# Fitting a nanobody to a MarR-type protein

The starting design is a 121-residue nanobody that sits mainly along a helical stretch of its target, an HTH MarR-type domain-containing protein from Actinomycetes. Every structure and binding outcome here is computed, and none has been measured.

Target sequence: MDHSRRNLPQLLGEGRRWFEEALLAALAAAGAVPVSPTQAQLFSVLDEEGTTVAELARRMGVTRQTAHQAVHGLVAAGLLEQTPDPASARQRLIRRTAEGTRVHARAEEVLAALEERLAERIGAEAVAALRAALETPWGPPPAPDGGQGPAG

Starting nanobody: EVQLVESGGGVVQPGGSLRLSCAASGFTVSKYFLYWYRQAAGIERELIARITRLGTVWYVDSVKGRFTISRDNSENTMYLQMNSLRAEDTGLYYCAARDLESIPDLDPKYWGQGTLVTVSS

The predicted pose of the binder on its target:
């Protein structure tokens, strides 16, 4: 049987979805307010000191409108709040509320437990190697060749 | 019977250091998620640090960079190294352990009695 191998971005995306689906299911079973995968991603990339909507959009790889919609949903759920940015009167910082901080800590514990479940299935050494590879800095992606030089 | 016993608490000046220990009996620390919680007067217990069975650590932001959780499987003991202590770190510090019987059940199963840390100016 000769199937083409899935490329690495596909595999990483599948791994991310495995964790996200299980996390959201576990939080729902515990009675947490439902959140979308986009809201969960936004929630996970916040700084404790606060993060602007523009920076959230950049970290998430989405438009400012998409990040703004996710922020509004999480504010309505009581998990985030907006505060004035002391460094800029024109910007607001998005921070977790006290309830948001508690929910974040619980989500981190679910994710840690899921990682252990994965280790039971595929082996602790495999999970450790995956974690080590992802935590190693990869440097910037290669830039496209801007010149017309012949190979030498 | 399972028992967790904290020690190492005391009075320290701001900027000082303490090392807390949590000695376990009745179970093997390497098979559990291990936690440090703290409780200031009049406030609910706050999870501050966790180490998984695989050794993956997590810290609440207020202690990140200042506190280090670790364990010594040969001594069946967990530790919390606390550096650069501040007045707001004052409280009772509890160790706790959780098995992974069910993912939705996230409350620790076993708790110590607590050790008092006082950071006085």
């Amino acid at each position: 049987m000769d199937h083409s191998r899935r490329n690495l971005p596909q595999l990483l995306g599948e791994g991310r979805r495995w964790f996200e689906e299980a996390l959201l299911a576990a939080l729902a079973a515990a009675g947490a307010v439902p959140v979308s995968p986009t809201q969960a991603q936004l929630f996970s990339v916040l700084d404790e000191e606060g993060t602007t909507v523009a920076e959230l959009a950049r970290r998430m790889g989405v438009t400012r409108q998409t990040a703004h919609q996710a922020v509004h949903g999480l504010v309505a759920a009581g998990l985030l709040e907006q505060t004035p940015d002391p460094a800029s009167a024109r910007q607001r910082l998005i921070r977790r509320t006290a309830e948001g901080t508690r929910v974040h800590a619980r989500a981190e514990e679910v994710l840690a437990a899921l990682e252990e479940r994965l280790a039971e299935r595929i082996g602790a050494e495999a999970v450790a190697a995956l974690r080590a590879a992802l935590e190693t800095p990869w440097g910037p992606p290669p830039a496209p060749d801007g010149g017309q030089g012949p190979a030498g | 019977e399972v028992q967790l016993v904290e020690s190492g608490g005391g009075v320290v000046q701001p900027g000082g250091s303490l090392r807390l220990s949590c000695a376990a009996s009745g179970f093997t620390v390497s098979k559990y998620f291990l936690y440090w919680y703290r409780q200031a007067a009049g406030i609910e217990r706050e999870l501050i640090a966790r180490i998984t069975r695989l050794g993956t650590v997590w810290y609440v932001d207020s202690v990140k960079g200042r506190f280090t959780i670790s364990r010594d499987n040969s001594e069946n003991t967990m530790y919390l190294q606390m550096n650069s202590l501040r007045a707001e770190d004052t409280g009772l510090y509890y160790c706790a352990a959780r098995d992974l019987e069910s993912i939705p059940d996230l409350d620790p199963k076993y708790w110590g009695q607590g050790t008092l840390v006082t950071v006085s100016s």

Numbering runs sequentially along each chain, with no antibody scheme. The target surface mixes glutamates with small nonpolar side chains. In the binder's CDR2 loop, R50 forms a salt bridge with target E109, R53 pairs with target E116 and E120, and W58 lies against target A105 and E108. From CDR1, F33 covers target A112, A113 and E116, while CDR3 adds packing through L100, I103 and L106. Each mutant is built on, and compared with, the best design so far, called the template.

## 1. T56N

Q: What is your verdict on T56N in CDR2: a help, a hindrance, or neither?

A: A predicted help, and this mutant becomes the template. Threonine only grazes target R131, while asparagine also brushes target E115. Its amide may suit these charged neighbours, though such light contacts explain little.

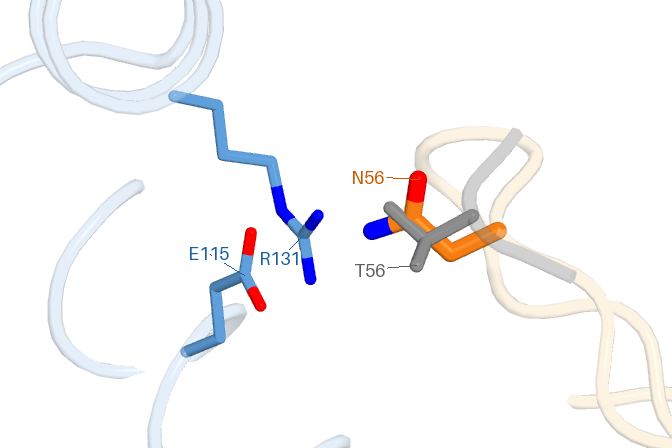
T56N beside target E115 and R131, with the old side chain gray, the new one orange and target residues blue. Throughout, dashed lines are the polar contacts of just the one model drawn; the description keeps to bonds found in a majority of the models.

## 2. R50G and R98Q

Q: Is the effect of R50G with R98Q on affinity positive, negative, or null?

A: Strongly negative, by prediction. No reliable bound arrangement emerges. Glycine cannot replace R50's salt bridge to target E109, and glutamine removes a CDR3 charge near that same glutamate. Losing both positive charges plausibly matters, but their effects cannot be separated.

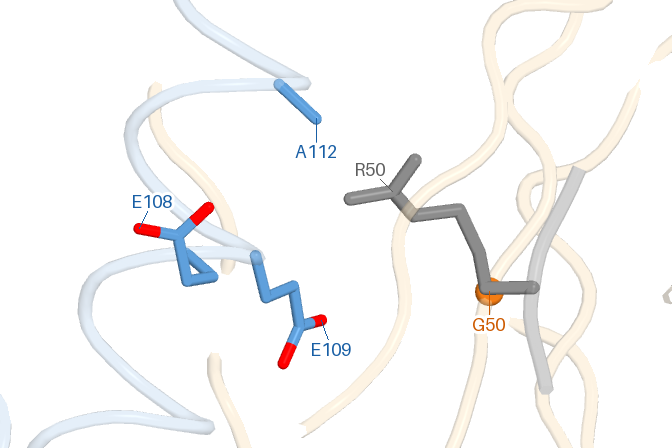
R50G with target E108, E109 and A112.

## 3. L100P

Q: Does L100P in CDR3 help or hurt?

A: It hurts predicted binding. Leucine rests against target E116 and makes a backbone hydrogen bond with target R117, whereas proline merely skims target A113. Binder I103 and L106 also lose some packing, and binder E101 comes near the like-charged target E120. Proline's rigid ring may reshape the loop in this template.

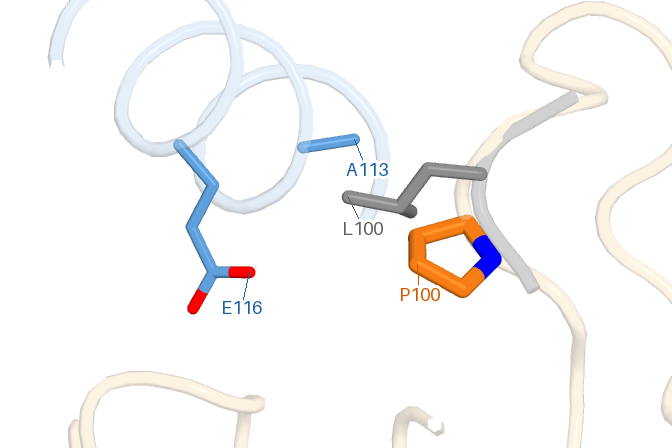
L100P with target A113 and E116.

## 4. F33W, R50G and R53Y

Q: Could you tell me whether F33W, R50G and R53Y together tend to improve or spoil binding?

A: They are predicted to spoil it badly. The nanobody can no longer be placed with confidence. Both salt-bridging CDR2 arginines are gone and the CDR1 ring is larger, any of which could contribute.

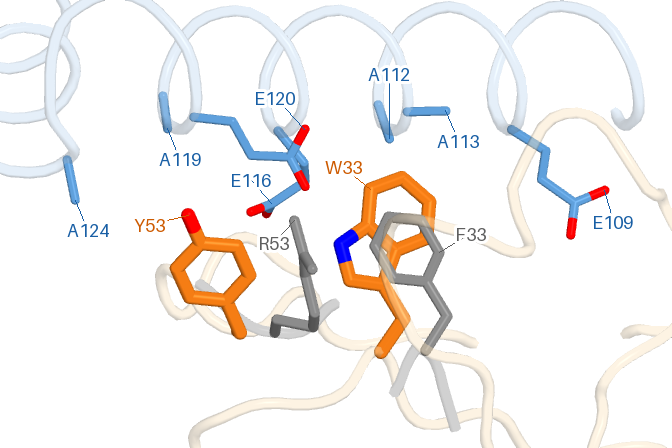
F33W and R53Y with target residues including E109, A113, E116 and E120.

## 5. L54I

Q: Would L54I in CDR2 likely compromise the binder's hold?

A: Yes, the modelled hold weakens. Both residues lie against target E116 and make a backbone hydrogen bond with it, so the contacts do not explain the loss. Isoleucine branches closer to the backbone, which may suit this loop less well.

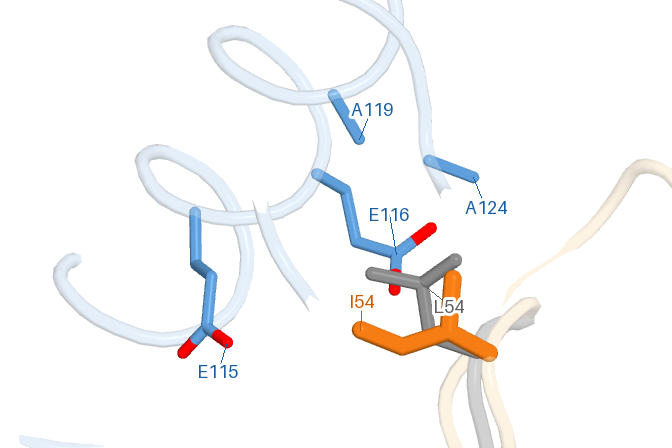
L54I with target E115, E116, A119 and A124.

## 6. T52S, W58F and I103L

Q: Are T52S, W58F and I103L a help, a hindrance, or neither?

A: Neither, really, in the prediction, so the template stays. In CDR2, serine's hydroxyl preserves the hydrogen bond to target E116, and phenylalanine still covers target A105 and E108. In CDR3, L103 keeps target A113 but lets go of target L114 and R117. A new hydrogen bond from binder R50 to the backbone of target E108 may compensate.

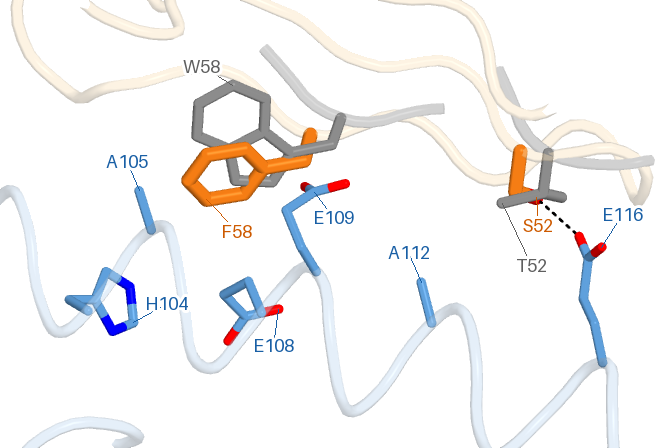
W58F and T52S with target residues including A105, E108 and E116.

## 7. T52S, I103L and P104V

Q: Is the combined effect of T52S, I103L and P104V positive, negative, or null?

A: Positive for predicted affinity, and all three enter the template. S52 retains the hydrogen bond to target E116. L103 keeps target R117 and trades target A113 and L114 for A26. Next to it in CDR3, valine shifts proline's packing from target A26 and A29 to A29 and A30, keeping the backbone hydrogen bond with target R106. The loop may fit these alanines better, though no replacement is tested alone.

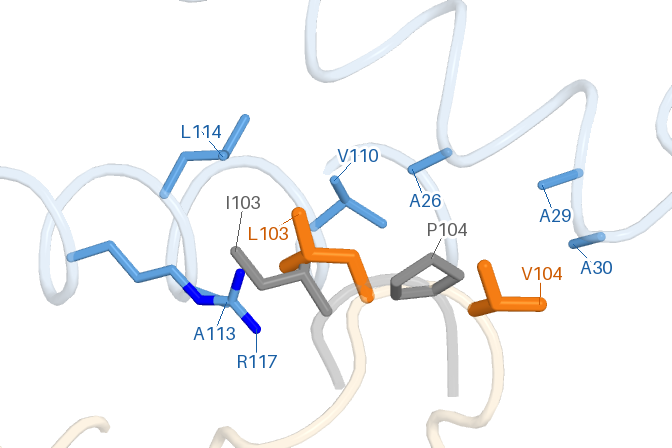
I103L and P104V with target residues including A26, A29, A30 and R117.

## 8. R53K, L54F and V104L

Q: Do R53K, L54F and V104L help or hurt?

A: They hurt predicted binding greatly. Lysine keeps the salt bridge to target E120 but loses all of arginine's contacts with target E116. F54 reaches target A124 but gives up the backbone hydrogen bond with target E116, and L104 loses target A30. A looser CDR2 grip on that glutamate is a plausible cause.

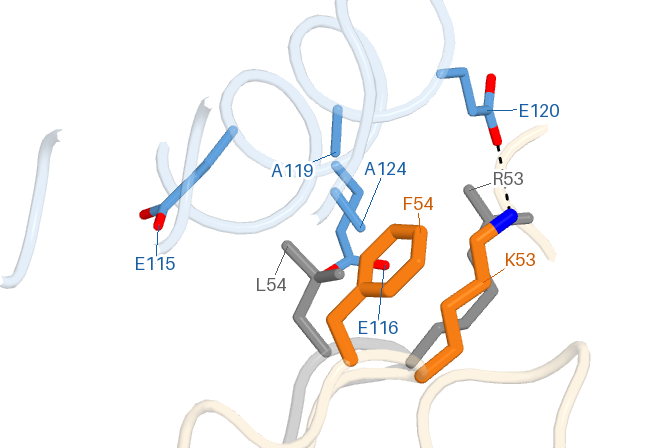
L54F and R53K with target residues including E116, E120 and A124.

## 9. Y35N and L100P

Q: Could you say whether Y35N with L100P tends to improve or spoil binding?

A: The pair is predicted to improve it, and both join the template. In CDR1, asparagine loses tyrosine's hydrogen bond to target E109, and proline again gives up target E116 and R117. These local losses do not explain the gain, although framework D61 acquires a salt bridge with target R96. Since L100P alone hurts an earlier template, its effect probably depends on the surrounding sequence.

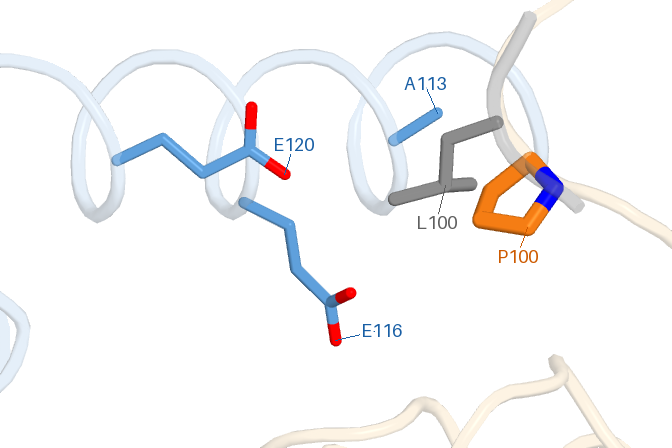
L100P with target A113, E116 and E120.

## 10. R50G

Q: Would R50G alone likely compromise the hold?

A: Unlikely; the predicted hold stays about the same, and the template keeps arginine. Glycine forfeits the salt bridge to target E109 and the hydrogen bond to target E108, while binder S52 and R53 lose bonds to target E116 and E120, respectively. However, binder N35 and W58 now hydrogen-bond to target E109, suggesting that neighbours can stand in for the arginine.

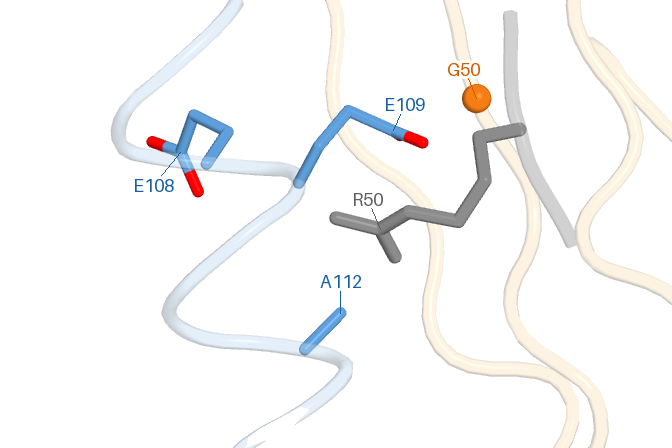
R50G beside target E108, E109 and A112.

## 11. F33W and E101T

Q: How would you judge F33W with E101T: a help, a hindrance, or neither?

A: A large predicted hindrance. Tryptophan keeps phenylalanine's contacts, reaches target E109 and hydrogen-bonds to target E116. In CDR3, threonine removes a negative charge near target E120. Both changes look attractive, yet binder N56 loses a hydrogen bond it now has with target E115, and binder L106 leaves target V110. The bigger ring may disturb how the nanobody sits.

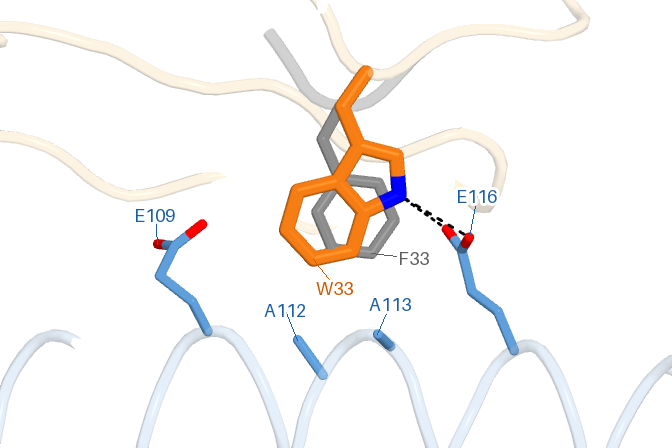
F33W with target E109, A112, A113 and E116.

## 12. F33W and W58F

Q: Is the effect of F33W with W58F positive, negative, or null?

A: Sharply negative for computed affinity. W33 makes the same extra contacts, and F58 still lies on target A105 and E108. Binder R98 loses the template's salt bridge to target E109, and binder L106 again leaves target V110. Suspicion falls on F33W, since W58F appears in the neutral mutant 6.

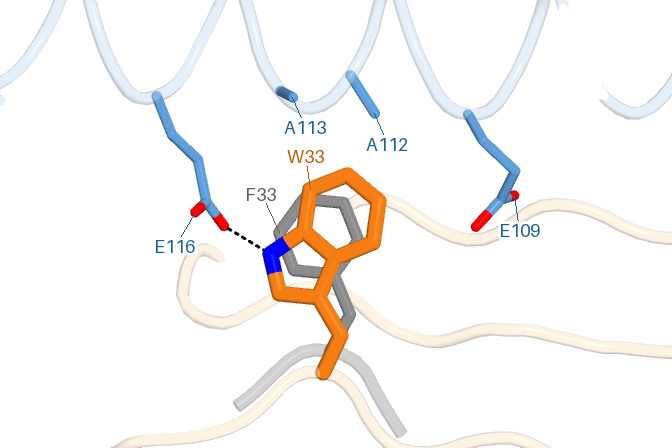
F33W beside target E109, A112, A113 and E116.

## 13. R50L, R53H and W58K

Q: Do R50L, R53H and W58K, all in CDR2, help or hurt?

A: They are predicted to hurt severely. No dependable complex emerges. Leucine and a mostly neutral histidine are poor substitutes for arginines facing glutamates, and lysine lacks tryptophan's broad packing face. The loop probably loses too much at once.

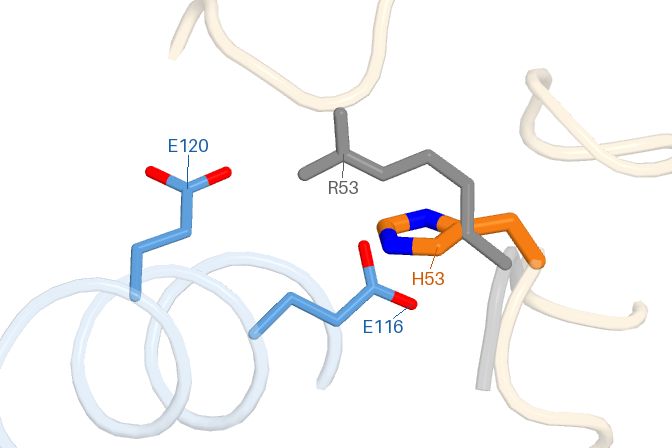
R53H with target E116 and E120.

## 14. R50S and W58M

Q: Would you let me know whether R50S with W58M tends to improve or spoil binding?

A: The pair is expected to spoil it. Serine offers target E109 a hydrogen bond in place of arginine's salt bridge and packing. Methionine still meets target A105 and E108, but binder L103 slips off target L114. Since R50G is tolerated in this template, losing the aromatic ring may matter more than losing the charge.

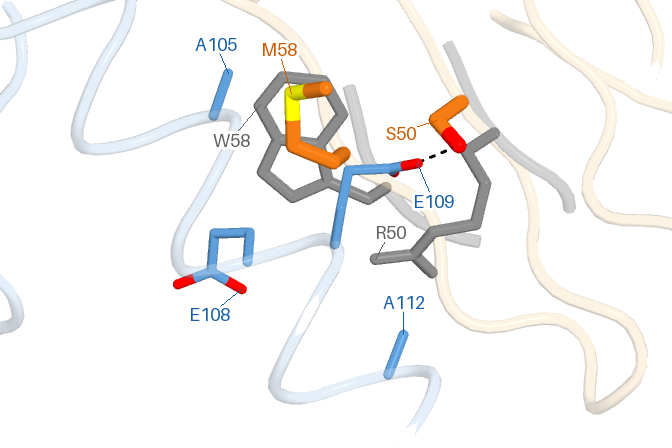
W58M and R50S with target A105, E108, E109 and A112.

## 15. F33W and N56Q

Q: Would F33W with N56Q likely compromise the hold?

A: Yes, the modelled hold weakens greatly. Glutamine preserves asparagine's hydrogen bond to target E115, and W33 again adds contacts with target E109 and E116. Meanwhile binder L47, R50 and L106 lose contacts with target E109, E108 and V110, respectively. This fits the idea that tryptophan displaces its neighbours, without isolating it.

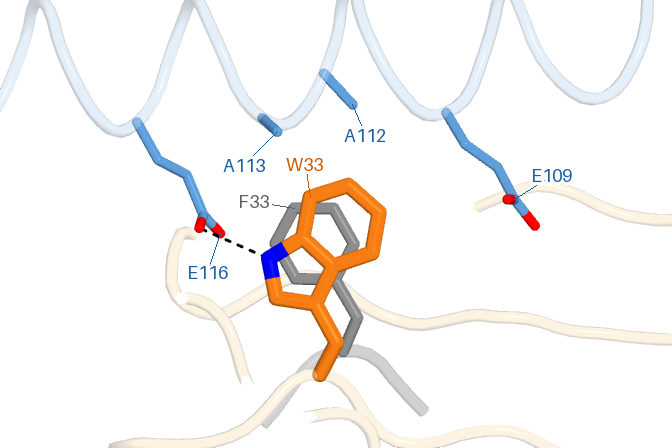
F33W among target E109, A112, A113 and E116.

## 16. L103D

Q: And your verdict on L103D in CDR3: a help, a hindrance, or neither?

A: A major hindrance to predicted binding. Leucine nestles against target L114 and R117, while aspartate finds no lasting contact despite that arginine's opposite charge. Binder N56, D61 and E101 also lose polar bonds to the target. The site appears to need nonpolar packing, which a short, charged side chain cannot supply.

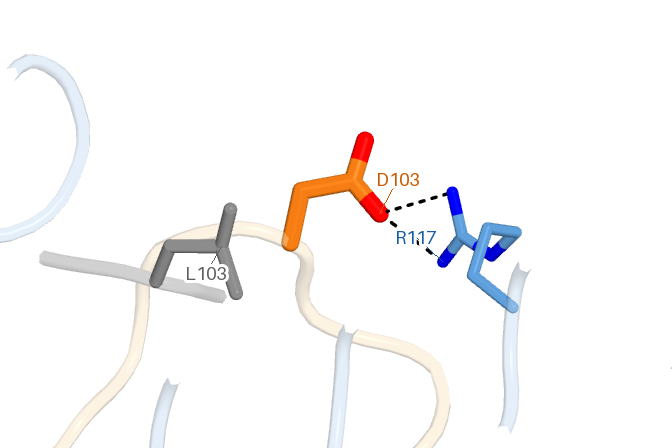
L103D near target R117, with the old binder laid onto the new pose.

## What this target wants

The best design is mutant 9, carrying Y35N, T52S, T56N, L100P, I103L and P104V. It is predicted to bind far better than the start, with a confidently modelled interface.

Final nanobody: EVQLVESGGGVVQPGGSLRLSCAASGFTVSKYFLNWYRQAAGIERELIARISRLGNVWYVDSVKGRFTISRDNSENTMYLQMNSLRAEDTGLYYCAARDPESLVDLDPKYWGQGTLVTVSS

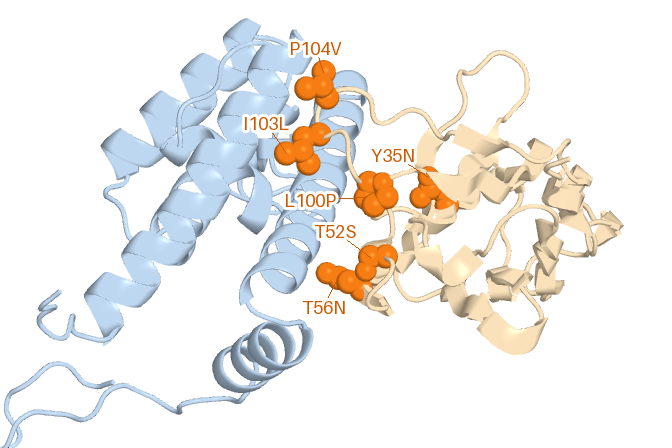
The whole final complex, with the target pale blue, the binder pale orange and side chains that differ from the start as orange spheres.

The predictions favor meeting the target's glutamates with positive charge and hydrogen bonds. That means binder R53 for target E116 and E120, a small hydroxyl side chain at binder position 52 for target E116, and binder N56 for target E115. Binder R50 and R98 pair with target E109, although R50 is dispensable in the final template.

They also favor well-sized nonpolar side chains on the binder: phenylalanine at 33, leucine at 54, an aromatic ring at 58, and L103, V104 and L106 in CDR3. Binder N35 and P100 are supported only as a pair.

The predictions argue against aspartate at binder position 103, isoleucine at 54, and removing several interface arginines together. Every mutant with binder W33 also fares far worse, even where that ring adds contacts, so a local gain is best weighed against what the rest of the interface loses.